A tyrosine on a loop of the target sits at the heart of this site, among three phenylalanines and with charged residues at the rim. The target is a carboxypeptidase regulatory-like domain-containing protein from Planctomycetota, and the binder is a helical miniprotein of 65 residues.

Target sequence: MVTVKGVVKAGGKPVPHCKVGLFPDVEGFDPSKHGYGFGMTNDKGEFEIQHPNGTKGIFPGTYKVTFVAWVDSKGKAIPPETKPSEVPGGVKNLLPSKYEALSDTPERLTVSKEGAEANFDLSTQ

Starting binder: SDEEKRMINASVDKTISELRKAKPEKYAEIFVEGMAKAFNEYGATGEELKNVYERLAKAVKELLQ

Here is the predicted structure of the unmutated complex.
């Protein structure tokens, strides 16, 4: 596994508390060869990718990248580990809905054996 | 909560059912959709997300044998 770190911005501004998902963009998926990566941005929009088991890093490969930044009814980022059902009035995604959907996200990341610099500046539209 | 755990489990059961009905060339798509739904929609994290991954990975592995 190799280290993947980066920053998520939208319209040039860091996106705090953004869920980042890396999903294999390959045919003939094999769980023993291909990874999944998950991260959450801090207040500066910085994240590091972990495997679902909590181990830092991801296998080299090509990935579809999804982004979800939940906010409450007042537009504030929800606390880490807070479930949507625990938020009064529900949650909304701050980002355009295409980034949440695997079929629609335009974002890709190629991770080499040296890792990747995973910097994203997302559209606000 | 017990309700959120039930919802995550039901979503995983549905994904596994879809895998069993699908042709192998669709396994990657169905697997990634199931992981994304658990993570992005239901907020599965930590041990919950690990368990979702393990269940789906096991299902695909069994289907490929």
């Amino acid at each position: 596994m190799v280290t993947v770190k980066g920053v998520v911005k939208a319209g040039g501004k860091p996106v705090p508390h953004c869920k980042v998902g890396l999903f294999p963009d390959v045919e003939g998926f094999d769980p023993s060869k291909h990874g999944y990566g998950f991260g959450m941005t801090n207040d500066k929009g910085e994240f590091e990718i972990q495997h679902p088991n909590g181990t830092k890093g991801i296998f080299p490969g090509t990935y579809k990248v999804t982004f979800v930044a939940w906010v409450d009814s007042k537009g504030k980022a929800i606390p880490p580990e807070t479930k949507p059902s625990e938020v009064p009035g529900g949650v909304k995604n701050l980002l355009p809905s295409k980034y949440e959907a695997l079929s629609d996200t335009p974002e890709r990341l190629t991770v080499s054996k040296e890792g990747a610099e995973a910097n994203f500046d997302l559209s606000t539209q | 909560s017990d309700e959120e755990k039930r919802m995550i489990n039901a979503s995983v059961d549905k994904t596994i059912s879809e895998l069993r009905k699908a042709k192998p060339e669709k396994y990657a798509e169905i697997f990634v959709e199931g992981m994304a739904k658990a993570f992005n929609e239901y907020g599965a994290t930590g041990e919950e997300l690990k368990n979702v991954y393990e269940r789906l990975a096991k299902a695909v592995k069994e289907l490929l044998q």

Every structure and every change in binding here is a prediction, not a measurement. The binder's second helix lies across the target's F23, F29, Y36 and F38, its third helix reaches the target's P31 and P52, and the connecting loop meets the target's E81 and K83. Each mutant is made from the best design so far, the parent.

With F31L in place, the binder is predicted to match the parent. Leucine on helix 2 rests against the target's F29 and Y36 just as phenylalanine does, so the ring seems dispensable. The parent stays.

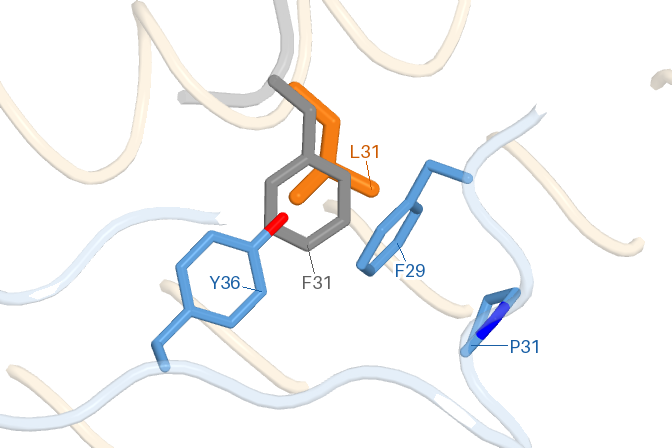
F31L, with the old side chain in gray, the new one in orange and the target's F29, P31 and Y36 in blue. Each close-up shows one of several predicted models, with close polar atoms joined by dashes; the text counts only contacts that most of the models share.

For the G46S mutant, computed binding comes out level with the parent. The loop glycine only grazes the target's P52, whereas serine hydrogen-bonds to the target's E81. The binder's G43 loses its bond to the target's K83, which may cancel the benefit, and the swap is dropped.

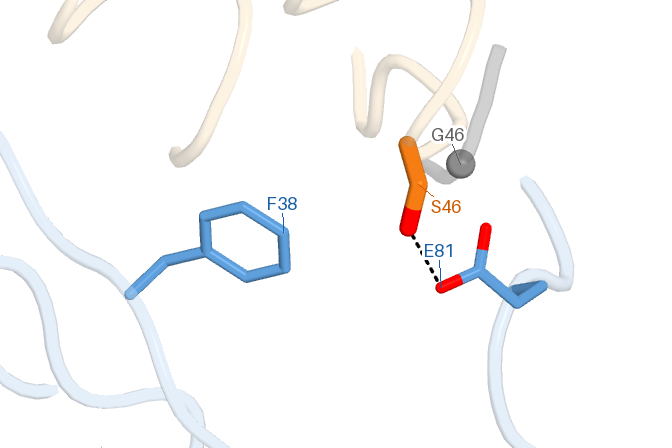
G46S beside the target's F38 and E81.

The next swap is T45K, and the predicted outcome is no change. This loop threonine hydrogen-bonds to the target's E81; lysine forms a salt bridge there and bonds to the target's P80 backbone. Trading polar contacts probably earns little where water competes for them. Threonine remains.

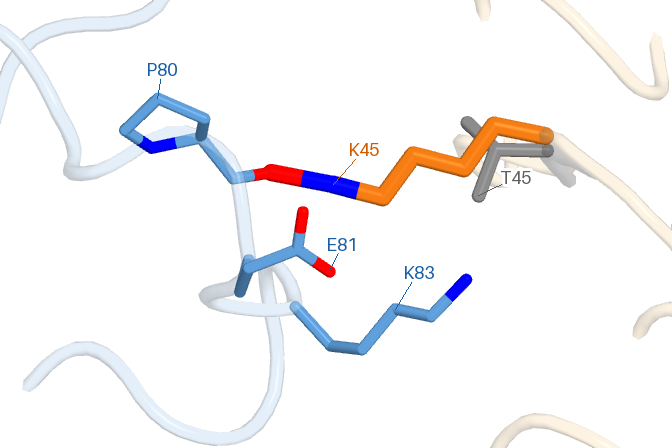
T45K with the target's P80, E81 and K83.

If T45W is introduced, binding is expected to improve. Tryptophan gives up the hydrogen bond to the target's E81 and spreads over its F38, G39, M40 and Q50. A flat ring may suit this surface better than a small hydroxyl or a flexible charge. This mutant becomes the parent.

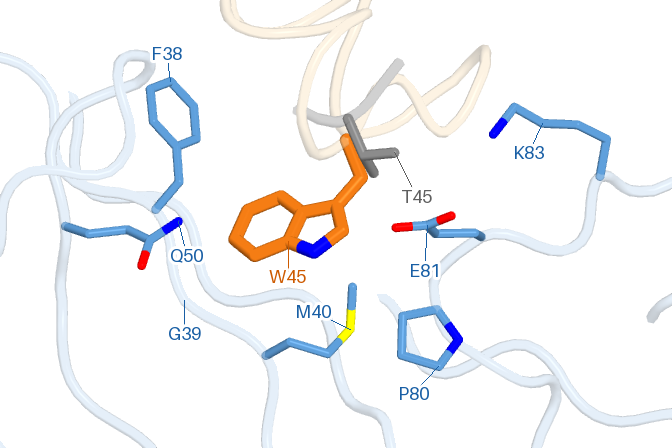
T45W with the target's F38, G39, M40, Q50 and E81.

In the model, the A28V mutant seems to bind far more strongly than the parent. Both residues contact the target's F29 from helix 2, but valine's two extra carbons plausibly fill the space against that ring better. Contacts also shift elsewhere, so the gain may not be wholly local. V28 is carried forward.

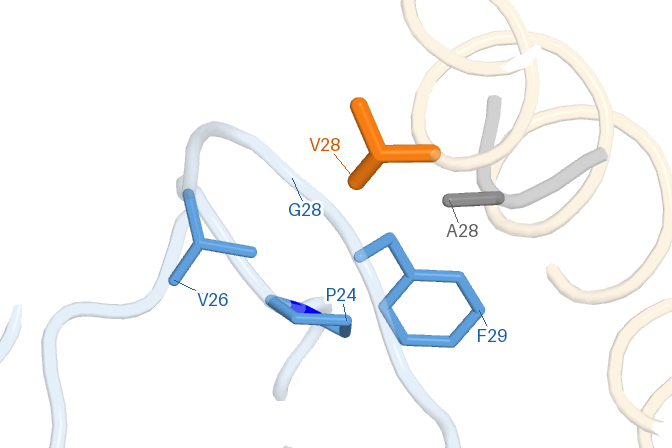
A28V with the target's P24, V26, G28 and F29.

The A57F mutant is predicted to bind far less strongly and is discarded. Alanine and phenylalanine on helix 3 both meet the target's P31, so the contacts offer no direct explanation. The ring may simply be too bulky for the gap.

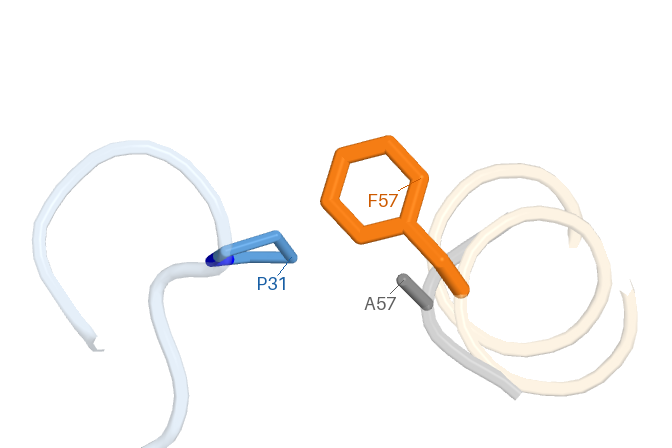
A57F beside the target's P31.

With F31V in place, the modelled binder underperforms the parent. Valine loses the target's F29 and only brushes its Y36. Since leucine is tolerated, the position probably needs a hydrophobic side chain with more reach than valine has. Phenylalanine stays.

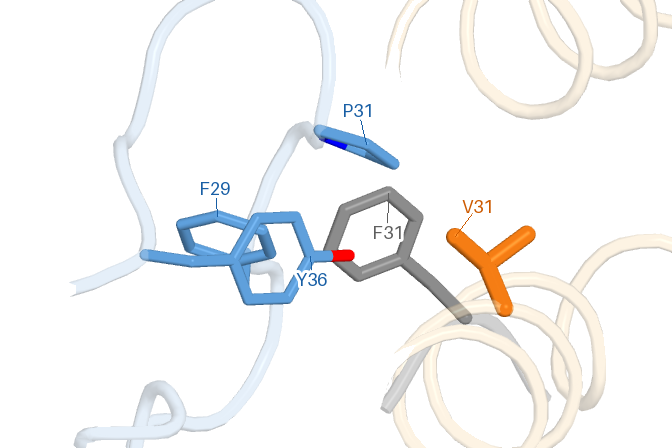
F31V with the target's F29, P31 and Y36.

For V28G, the computed result is a large loss, so the parent keeps valine. With no side chain, glycine hardly reaches the target's F29. Both glycine and alanine fall well short of valine, which supports the idea that nonpolar bulk matters here, though glycine may also loosen the helix.

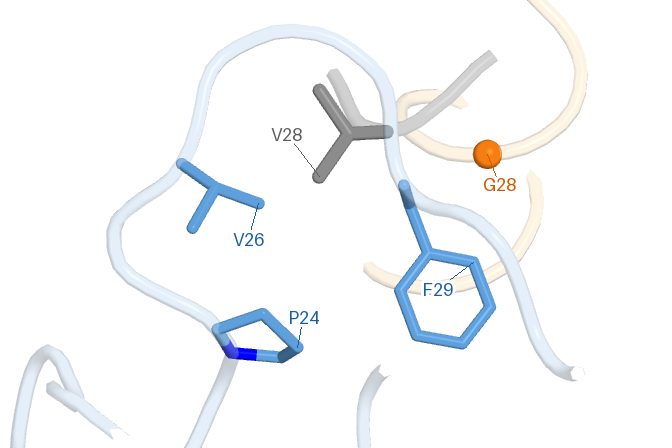
V28G with the target's P24, V26 and F29.

The binder next receives E48K, and predicted binding declines sharply. The glutamate on helix 3 forms a salt bridge with the target's K83, while lysine puts two positive charges together. Turning attraction into repulsion is the likely cause, and the swap is rejected.

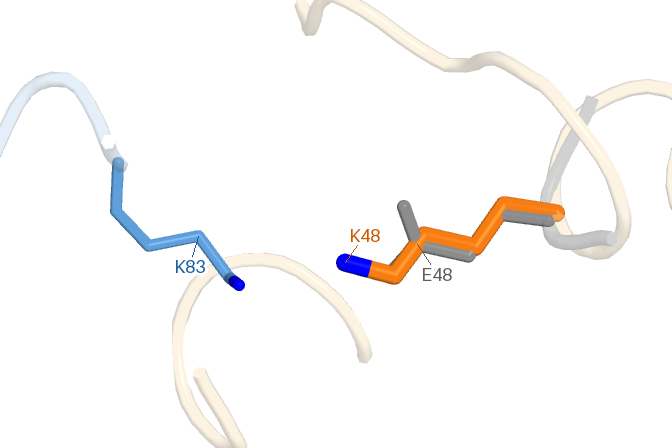
E48K beside the target's K83.

If K50I is introduced, binding is expected to weaken greatly. Either side chain lies against the target's P52 and N53, and the unchanged contacts do not explain the loss. Perhaps a branched, nonpolar residue sits poorly beside the polar asparagine. Helix 3 keeps its lysine.

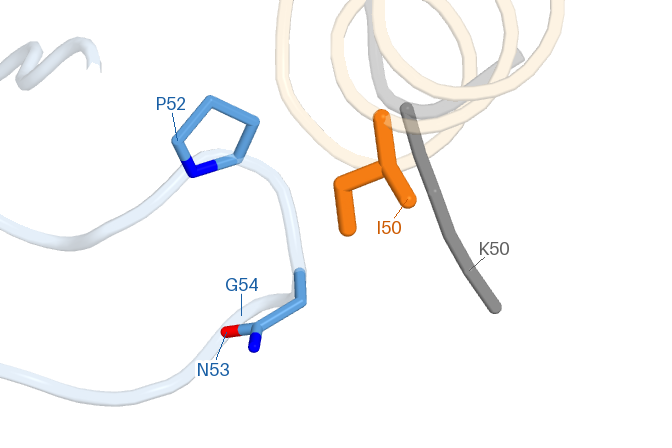
K50I with the target's P52, N53 and G54.

It seems from the prediction that the V32S mutant binds more strongly than the parent. Valine on helix 2 touches the target's F23, P24 and L102. Serine keeps only F23 of these, but it settles against the target's Y36 and hydrogen-bonds to it through both side chain and backbone. Satisfying that tyrosine may outweigh the lost nonpolar contact. This is the new parent.

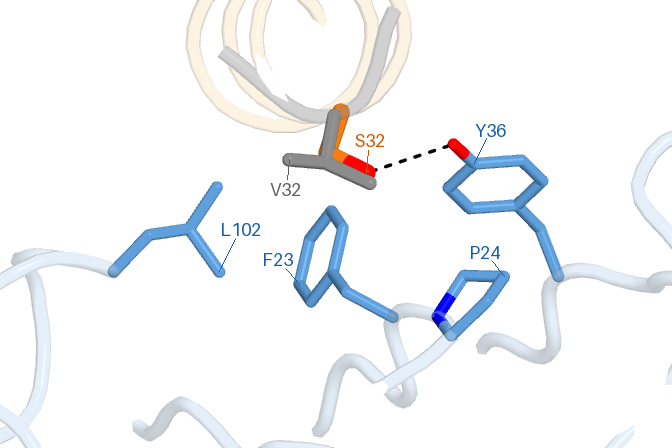
V32S with the target's F23, P24, Y36 and L102.

The W45H mutant probably binds as strongly as the parent, going by the model. Histidine retains the target's E81 but loses its F38, G39, M40 and Q50. Tryptophan's broad footprint is therefore unlikely to be the whole reason for its earlier gain; having a ring may count, though the contacts do not show why. Tryptophan stays.

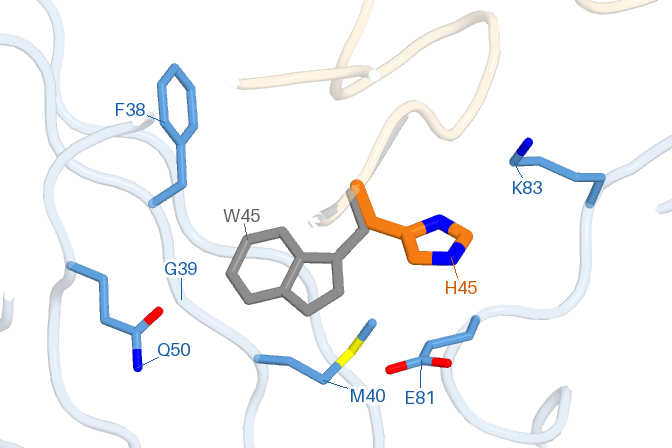
W45H with the target's F38, G39, M40, Q50 and E81.

With E4K in place, the binder is computed to match the parent, and the swap is not kept. Helix 1 loses its hydrogen bonds to the target's S85 but escapes a like charge at the target's E86. The binder's E3 also pairs with the target's K83, so the effects may balance.

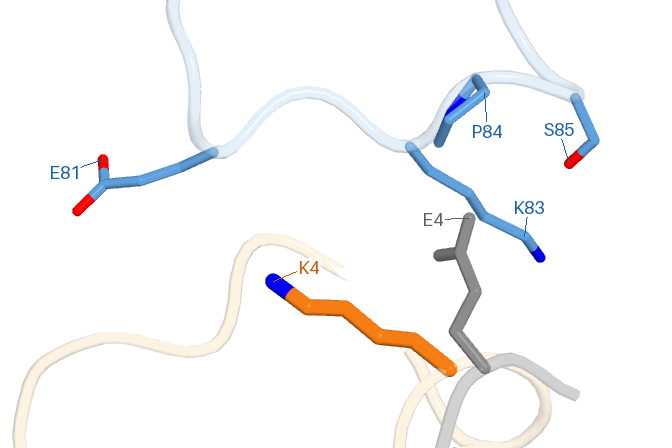
E4K with the target's E81, K83, P84 and S85.

For the binder's A36S mutant, predicted binding is on a par with the parent. Serine on helix 2 sits against the target's F23 and L102 as alanine does, and its hydroxyl finds no partner on the target. Alanine remains.

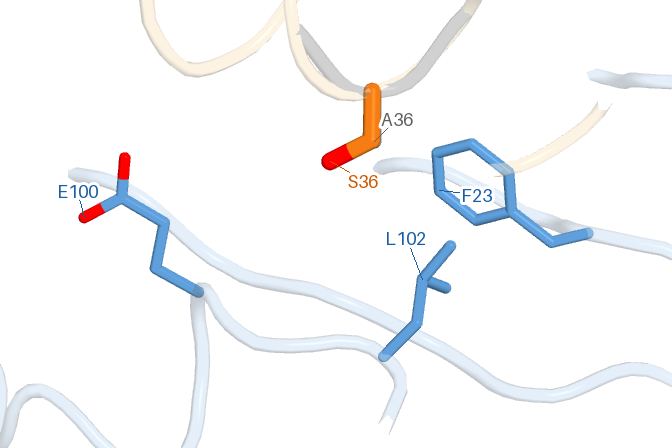
A36S with the target's F23, E100 and L102.

Another swap is made there, A36I, and modelled binding is unchanged. Isoleucine adds contact with the target's T66, while the binder's N40 loses its hydrogen bond to that threonine. There seems to be room for bulk but no net reward, so the parent stands.

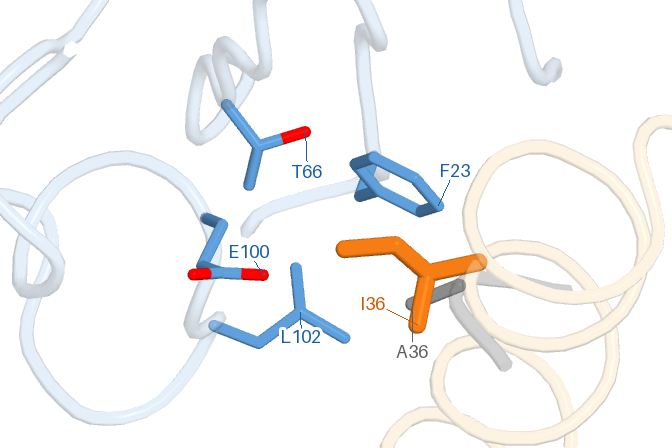
A36I with the target's F23, T66, E100 and L102.

If E33R is introduced, binding is expected to stay about the same. The helix 2 glutamate leans on the target's L102, and arginine scarcely touches it. Tolerance of a reversed charge suggests a peripheral position, and the swap is left out.

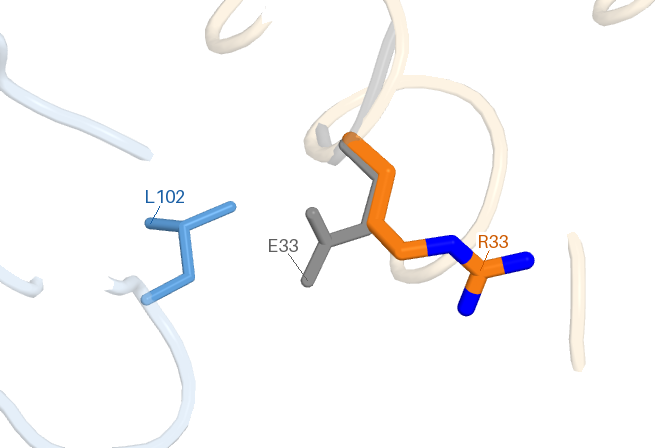
E33R beside the target's L102.

The best design combines T45W, A28V and V32S. It is predicted to bind far better than the starting binder, and its interface is modelled with confidence.

Final binder: SDEEKRMINASVDKTISELRKAKPEKYVEIFSEGMAKAFNEYGAWGEELKNVYERLAKAVKELLQ

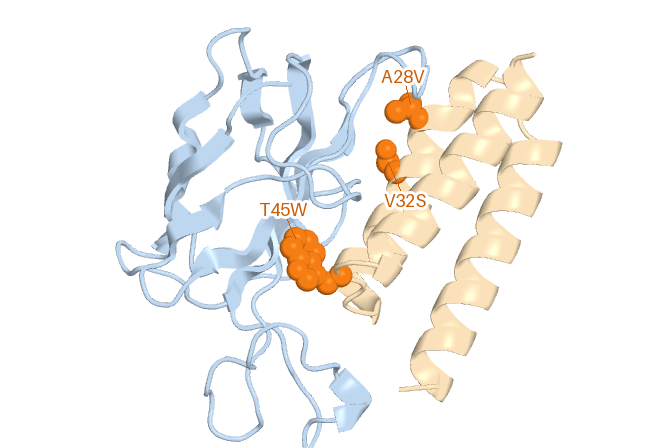
The final complex, with the target in pale blue, the binder in pale orange and the side chains that differ from the start as orange spheres.

The predictions favor a binder whose second helix fits closely against the target's aromatic residues. That means valine at binder position 28 and phenylalanine or leucine at 31, both against the target's F29, and serine at 32 to hydrogen-bond with the target's Y36. In the binder's loop they favor a ring at 45, either tryptophan or histidine. On helix 3 they favor glutamate at 48 opposite the target's K83, lysine at 50 and a small residue at 57. Binder positions 4, 33, 36 and 46 tolerate the swaps tried. What to avoid in the binder is a side chain too short at 28 or 31, a positive charge at 48, isoleucine at 50 and a bulky ring at 57.